# Substitutions in an antibody Fv against an HNH endonuclease family protein

The target is an HNH endonuclease family protein: MNTRHELLMKQSTSAIDTAGNQCAVYRGRWLDPYTGKTFYEARQVDIDHLVPLRWAWDRGADQWSKAKRVQFANDEVNLFAVQASVNRQKGASGALEWLPPSKSFHCQYVARFTRVVKSYGLVLSDYEQQKFRELEEQKCRG

The starting Fv, numbered sequentially along each chain: VH: QVQLQESGPGLVKPSQTLSLTCSFSGFSLTAIDSQVGWIRQPSGKGLEWLAYIDWLDRKYYNPSLKSRLTISKDTSKNQVSLKITSVTAADTAVYFCARAKLGRFDYWGQGTLVTVSS VL: DIQMTQSTSSLSASVGDRVTITCRASQRISNFLAWYQQKPGKAVKLLIYYTKRLQSGVPSRFSGSGSGTDYTLTISSLQQEDFATYFCQQQYKGPLTFGQGTKLEIK

The two are predicted to dock like this:
Amino acid sequence: MNTRHELLMKQSTSAIDTAGNQCAVYRGRWLDPYTGKTFYEARQVDIDHLVPLRWAWDRGADQWSKAKRVQFANDEVNLFAVQASVNRQKGASGALEWLPPSKSFHCQYVARFTRVVKSYGLVLSDYEQQKFRELEEQKCRG
Amino acid sequence: QVQLQESGPGLVKPSQTLSLTCSFSGFSLTAIDSQVGWIRQPSGKGLEWLAYIDWLDRKYYNPSLKSRLTISKDTSKNQVSLKITSVTAADTAVYFCARAKLGRFDYWGQGTLVTVSS
Amino acid sequence: DIQMTQSTSSLSASVGDRVTITCRASQRISNFLAWYQQKPGKAVKLLIYYTKRLQSGVPSRFSGSGSGTDYTLTISSLQQEDFATYFCQQQYKGPLTFGQGTKLEIK
């Protein structure tokens, strides 16, 4: 349902430019919370899953119905338009392996990551549970 | 390249304290989510996890051995140490250090044999 | 504690064979399972974590599968360098525990 172009259109903070009668988005305005930068060309951004699909697959998403997997893949609480190069650095990493370059976003990033994990019932090991609690406390202090 | 190397006494008498040192390179225990741990293997037997320590100096011990174990680190020297008190012949094993990551050990040393004998 | 059992202590096989090694947990471990390769005098190597994810640098002939309590490591076309002892390890709950090992020998 939600293609890259549909999500870019929805998340742009300005009017967008598209190609002719086609649905290809070329320009818009996207504030990337991972870097704190604003991008105006669609080729500069990717739609990132905050909790990556592969990361979730390892922790219970492999047992979900097709409908639940589609819901997860398209849930806006789990989606950001972000700098393409930073998204590639992140890959399929969770918040214990990778944090965005903007340190001021770390608390929000970790808190939202944790909320998505809980709301979708993804399974964490004892070690992961402890580290997420500690990371959230560390990044959200004060 | 991540590398770890164990050093230890080789031979320890019963009732003494066994001291082991892990020296590593290619990563630092100051890095977020970094951990180093110890695993042992008695001759012809399986692997037993002993302890690990993380970048915040938090220490995690196997409950069956916890009263006898002390793990510590020196981040400036890239070293982790393990002490096992009151050793017996049951503590004779090859001792490995390894980098821990979320409940798995992705890089190991070659191991060092420690024999407990009078 | 979660006990890990590898019921087969040794296997014999030839180069080119497909080999399967099994591991059973005493309770469900929700895909939190790793496989290691051990050769005498060498550092232990992590092969697979989270049941099926290959560690960087591990050849694609290694694969993992399983769920719940039952897990397998498969080598699709055995090579000379694959003769070693293989351990499973649960990553789910403390204390971390290992299987007893399965030694893979030349037939």

All structures and binding effects here are computational predictions, not experimental measurements.

## 1. VL R53Q

In mutant VL R53Q, predicted target binding is preserved. The CDR-L2 arginine lies against target R54 and D58, hydrogen-bonding to the backbone of the first and forming a salt bridge with the second. Glutamine only grazes R54. Relief of repulsion between the two arginines may offset the lost contacts. The starting design remains the parent.

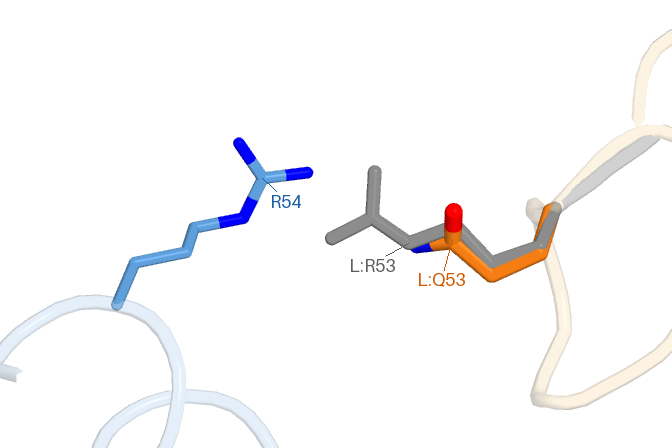
VL R53Q near target R54, with the old binder overlaid on the new pose, the old side chain gray, the new one orange and the target blue. Throughout, dashed lines are the polar contacts of just the one model drawn; only those that persist from model to model count as bonds in the text.

## 2. VL R53N

The VL R53N variant is predicted to be affinity-neutral. Asparagine hydrogen-bonds to target R54, while VL K52 takes over the salt bridge to target D58. A smaller polar residue apparently suffices, but the parent stays unchanged.

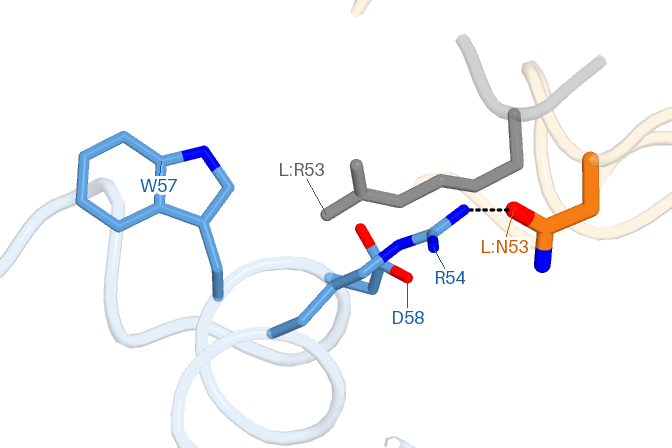
VL R53N with target R54, W57 and D58.

## 3. VL K93F

Relative to the parent, VL K93F greatly weakens the modelled association and is dropped. The CDR-L3 lysine rests against target D126. A bulky ring may suit that acidic neighbor poorly, but the mutant cannot be placed reliably on the target, so the cause is uncertain.

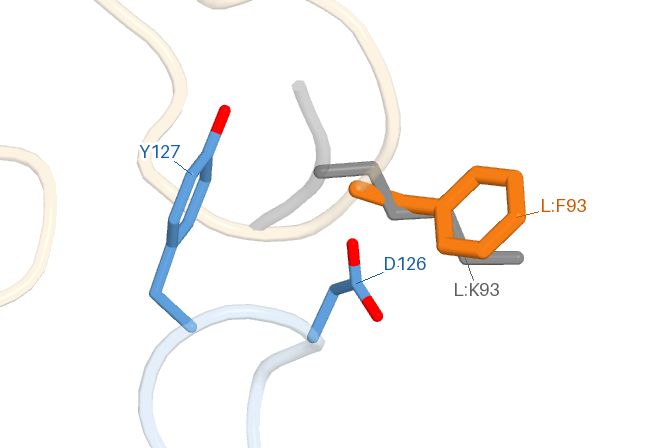
VL K93F with target D126 and Y127.

## 4. VL Q91Y

Following VL Q91Y, the complex shows improved predicted binding, and this mutant becomes the parent. At this CDR-L3 position, both side chains merely brush target S125 and Y127, so direct contacts do not explain the gain.

Elsewhere, VL K52 gains a salt bridge to target D62, and VH R58 is no longer near the like charge of target K131. VH D33 loses its salt bridge to that lysine, and VH Y60 its hydrogen bond to target Q130. Tyrosine may act indirectly, by adjusting how the Fv sits.

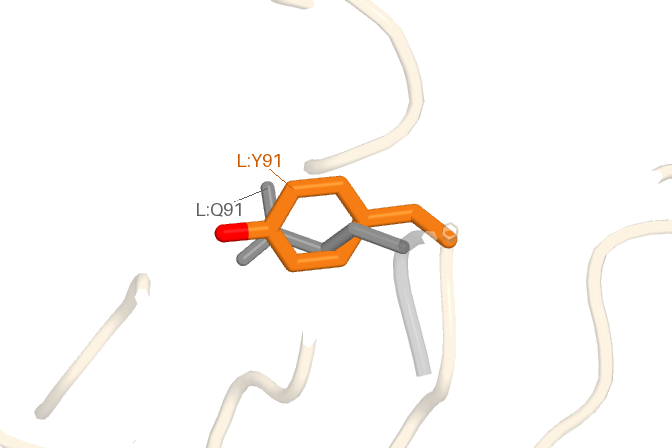
VL Q91Y, with no target residue close enough to draw.

## 5. VH D33E

In mutant VH D33E, computed target binding is preserved. The CDR-H1 aspartate sits against target E97, whereas glutamate makes only glancing contact with target L96 and E97. Both leave an acid beside an acid, which may be why the extra length matters little. The parent keeps aspartate.

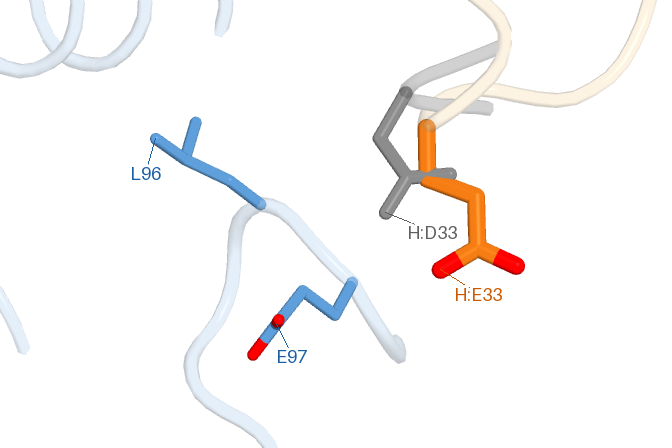
VH D33E with target L96 and E97.

## 6. VL Y50E

The VL Y50E variant is predicted to reduce affinity and is not kept. The CDR-L2 tyrosine lies against target D58 and R59 and hydrogen-bonds to target R59 and E128. Glutamate forms a salt bridge with R59, but gives up the packing and brings negative charge near E128. Salt bridges from VH D54 to target K131 and from VL K52 to target D62 also disappear. These costs probably outweigh the new ion pair.

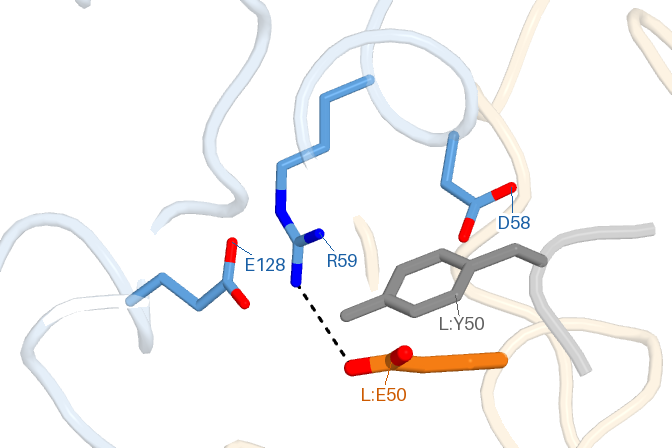
VL Y50E with target D58, R59 and E128.

## 7. VL Y91P

Relative to the parent, VL Y91P weakens the predicted association, so tyrosine stays. Proline, like tyrosine, scarcely reaches target S125 and Y127. VH Y60 regains contact with target Q130, but VL K52 loses its salt bridge to target D62. The effect again seems indirect, perhaps because proline constrains the loop's backbone.

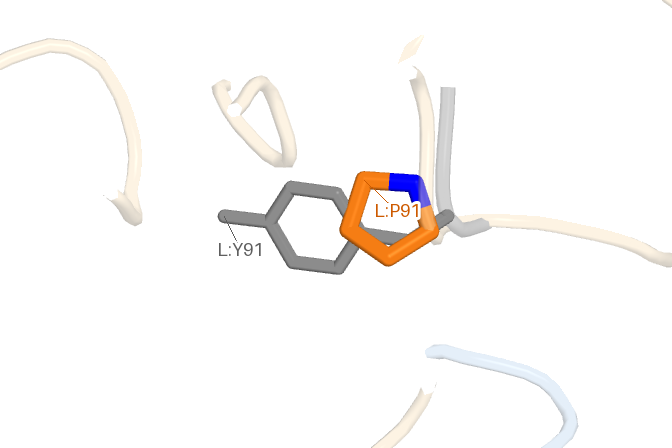
VL Y91P, with no target residue near enough to show.

## 8. VL R53F

Following VL R53F, the complex shows severely impaired predicted binding, and the parent is retained. Arginine pairs with target D58 and leans on target R54. The mutant has no dependable modelled placement, so its contacts cannot be read. Since glutamine and asparagine are tolerated in the starting design, lost polarity or ring bulk is a likelier cause than lost charge.

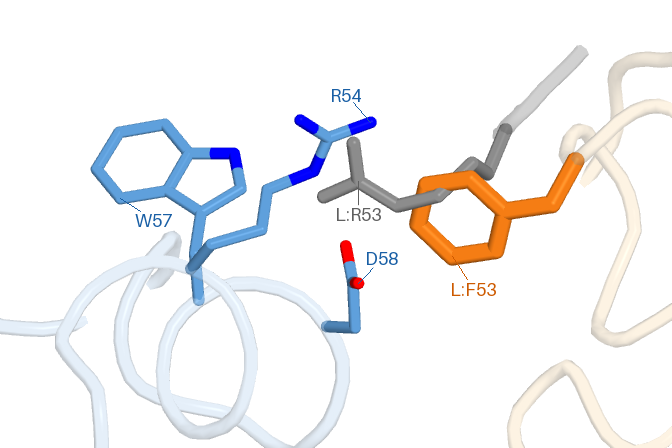
VL R53F with target R54, W57 and D58.

## 9. VL Y50F

In mutant VL Y50F, predicted target binding is enhanced, and the substitution joins VL Q91Y in the parent. Phenylalanine keeps the packing against target D58 and R59 while shedding the hydrogen bonds to target R59 and E128. Together with the glutamate result, this suggests that the ring is what matters. A hydroxyl must give up water to enter an interface, and its new bonds may not repay that cost here.

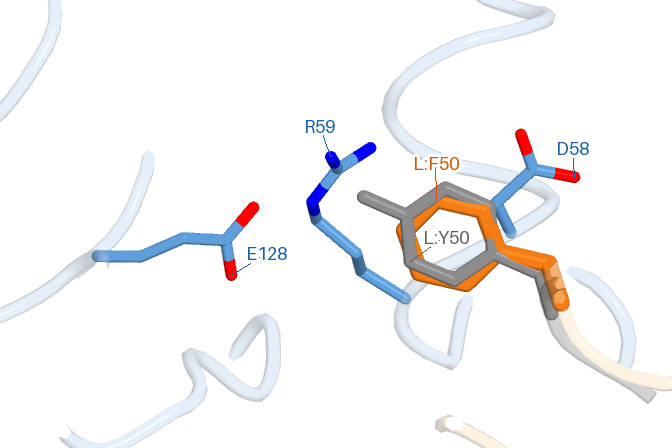
VL Y50F with target D58, R59 and E128.

## 10. VL K93M

The VL K93M variant is computed to be affinity-neutral, and lysine stays. Methionine rests against target D126 as lysine does. The charge therefore seems dispensable, and the contrast with phenylalanine points to a preference for a flexible, unbranched side chain.

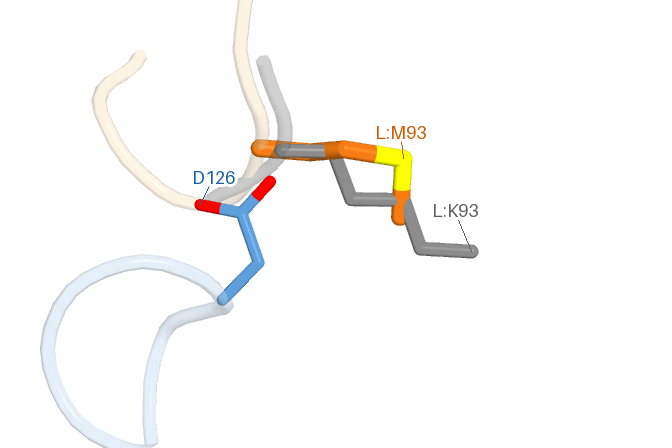
VL K93M with target D126.

## 11. VH D33G

Relative to the parent, VH D33G strengthens the modelled association and is carried forward. Aspartate's contact with target E97 gives way to a hydrogen bond between the backbones of the glycine and target L96. Target Y127 gains hydrogen bonds from VH Q35 and VH D54, and now lies against VH Q35 while losing contact with VL L96. Removing the acidic side chain, which glutamate only lengthens, plausibly eases repulsion and lets CDR-H1 approach more closely.

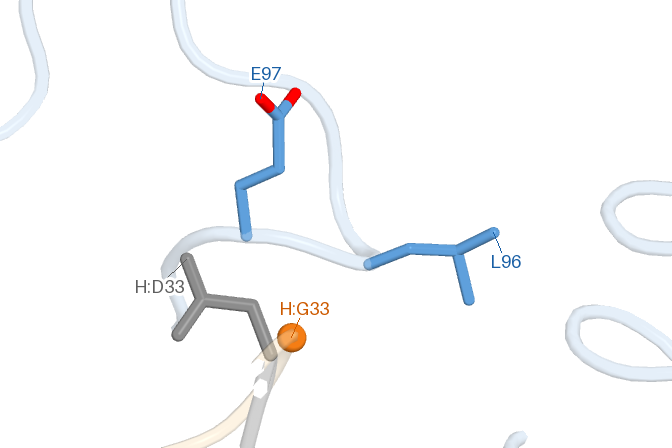
VH D33G with target L96 and E97.

## 12. VH Y52L

Following VH Y52L, the complex shows essentially unchanged predicted binding. The CDR-H2 tyrosine sits against target Y127, whereas leucine finds no consistent partner. A new hydrogen bond from VH Y60 to target Q130 may compensate, or the ring may contribute little. The parent keeps tyrosine.

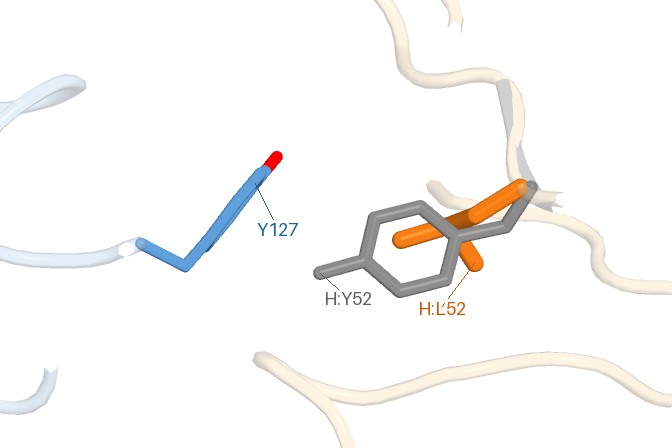
VH Y52L with target Y127.

## 13. VL R53L

In mutant VL R53L, predicted target binding is sharply diminished, so arginine stays. Leucine loses the salt bridge to target D58 and only skims that residue and target R54. Across the interface, VH I32 loses its packing against target L96 and L135, and VH G33 its backbone hydrogen bond. As with phenylalanine, a hydrophobic side chain seems ill suited to this charged patch, and it may shift the whole Fv.

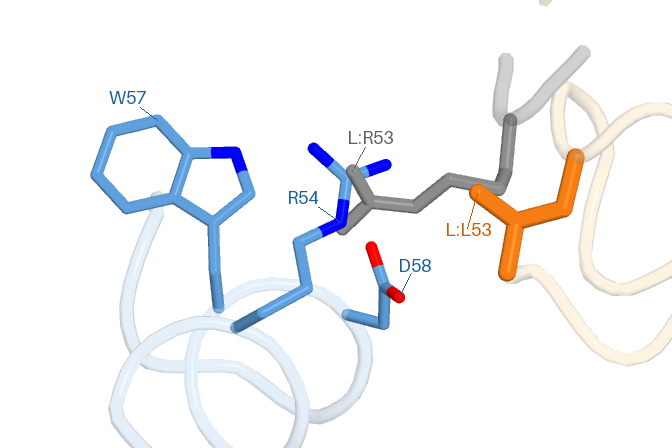
VL R53L with target R54, W57 and D58.

## 14. VH L102D

The VH L102D variant is predicted to lower affinity and is set aside. The CDR-H3 leucine nestles against target L96, E97 and Y127. Aspartate gains a salt bridge to target K131 but sits near the negative charges of target E97 and E128. VH I32 and G33 also lose the same contacts as in the previous mutant. Repulsion and lost packing probably outweigh the gains.

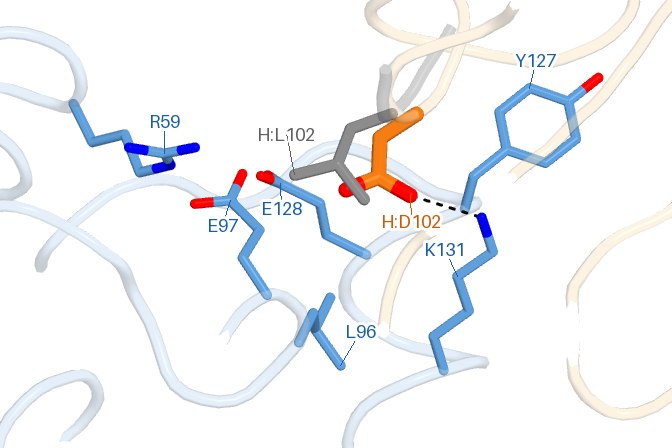
VH L102D with target R59, L96, E97, Y127, E128 and K131.

## The final design and what the target favors

The best design combines VL Q91Y, VL Y50F and VH D33G, and its predicted binding is far better than that of the start: VH: QVQLQESGPGLVKPSQTLSLTCSFSGFSLTAIGSQVGWIRQPSGKGLEWLAYIDWLDRKYYNPSLKSRLTISKDTSKNQVSLKITSVTAADTAVYFCARAKLGRFDYWGQGTLVTVSS VL: DIQMTQSTSSLSASVGDRVTITCRASQRISNFLAWYQQKPGKAVKLLIYFTKRLQSGVPSRFSGSGSGTDYTLTISSLQQEDFATYFCQQYYKGPLTFGQGTKLEIK

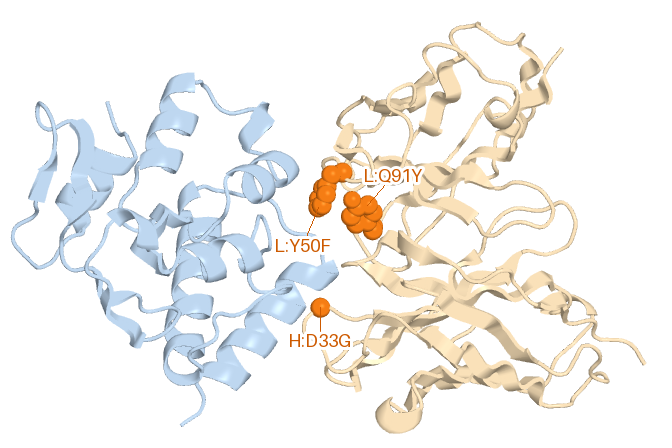
The whole final complex, with the target pale blue, the binder pale orange and the side chains that differ from the start as orange spheres.

In the modelled interface, VH I32, G33 and L102 engage the target loop around L96. VH Q35, Y52, D54 and Y60 surround target Y127, while VH D54 and R58 form salt bridges with target K131 and E134, respectively. VL F32 and VL Y92 to G94 cover target V123 to D126, and VL F50, K52 and R53 meet the charged helical surface from target R54 to D62. Many of these binder positions are untested by substitution.

The predictions favor glycine over an acid at VH 33, hydrophobic leucine at VH 102 and an aromatic ring without a hydroxyl at VL 50. They also favor tyrosine at VL 91 despite its minimal contact, a polar side chain at VL 53 and a flexible one at VL 93, while VH 52 accepts tyrosine or leucine. They disfavor acids near target E97 and E128, hydrophobic residues at VL 53, proline at VL 91 and phenylalanine at VL 93.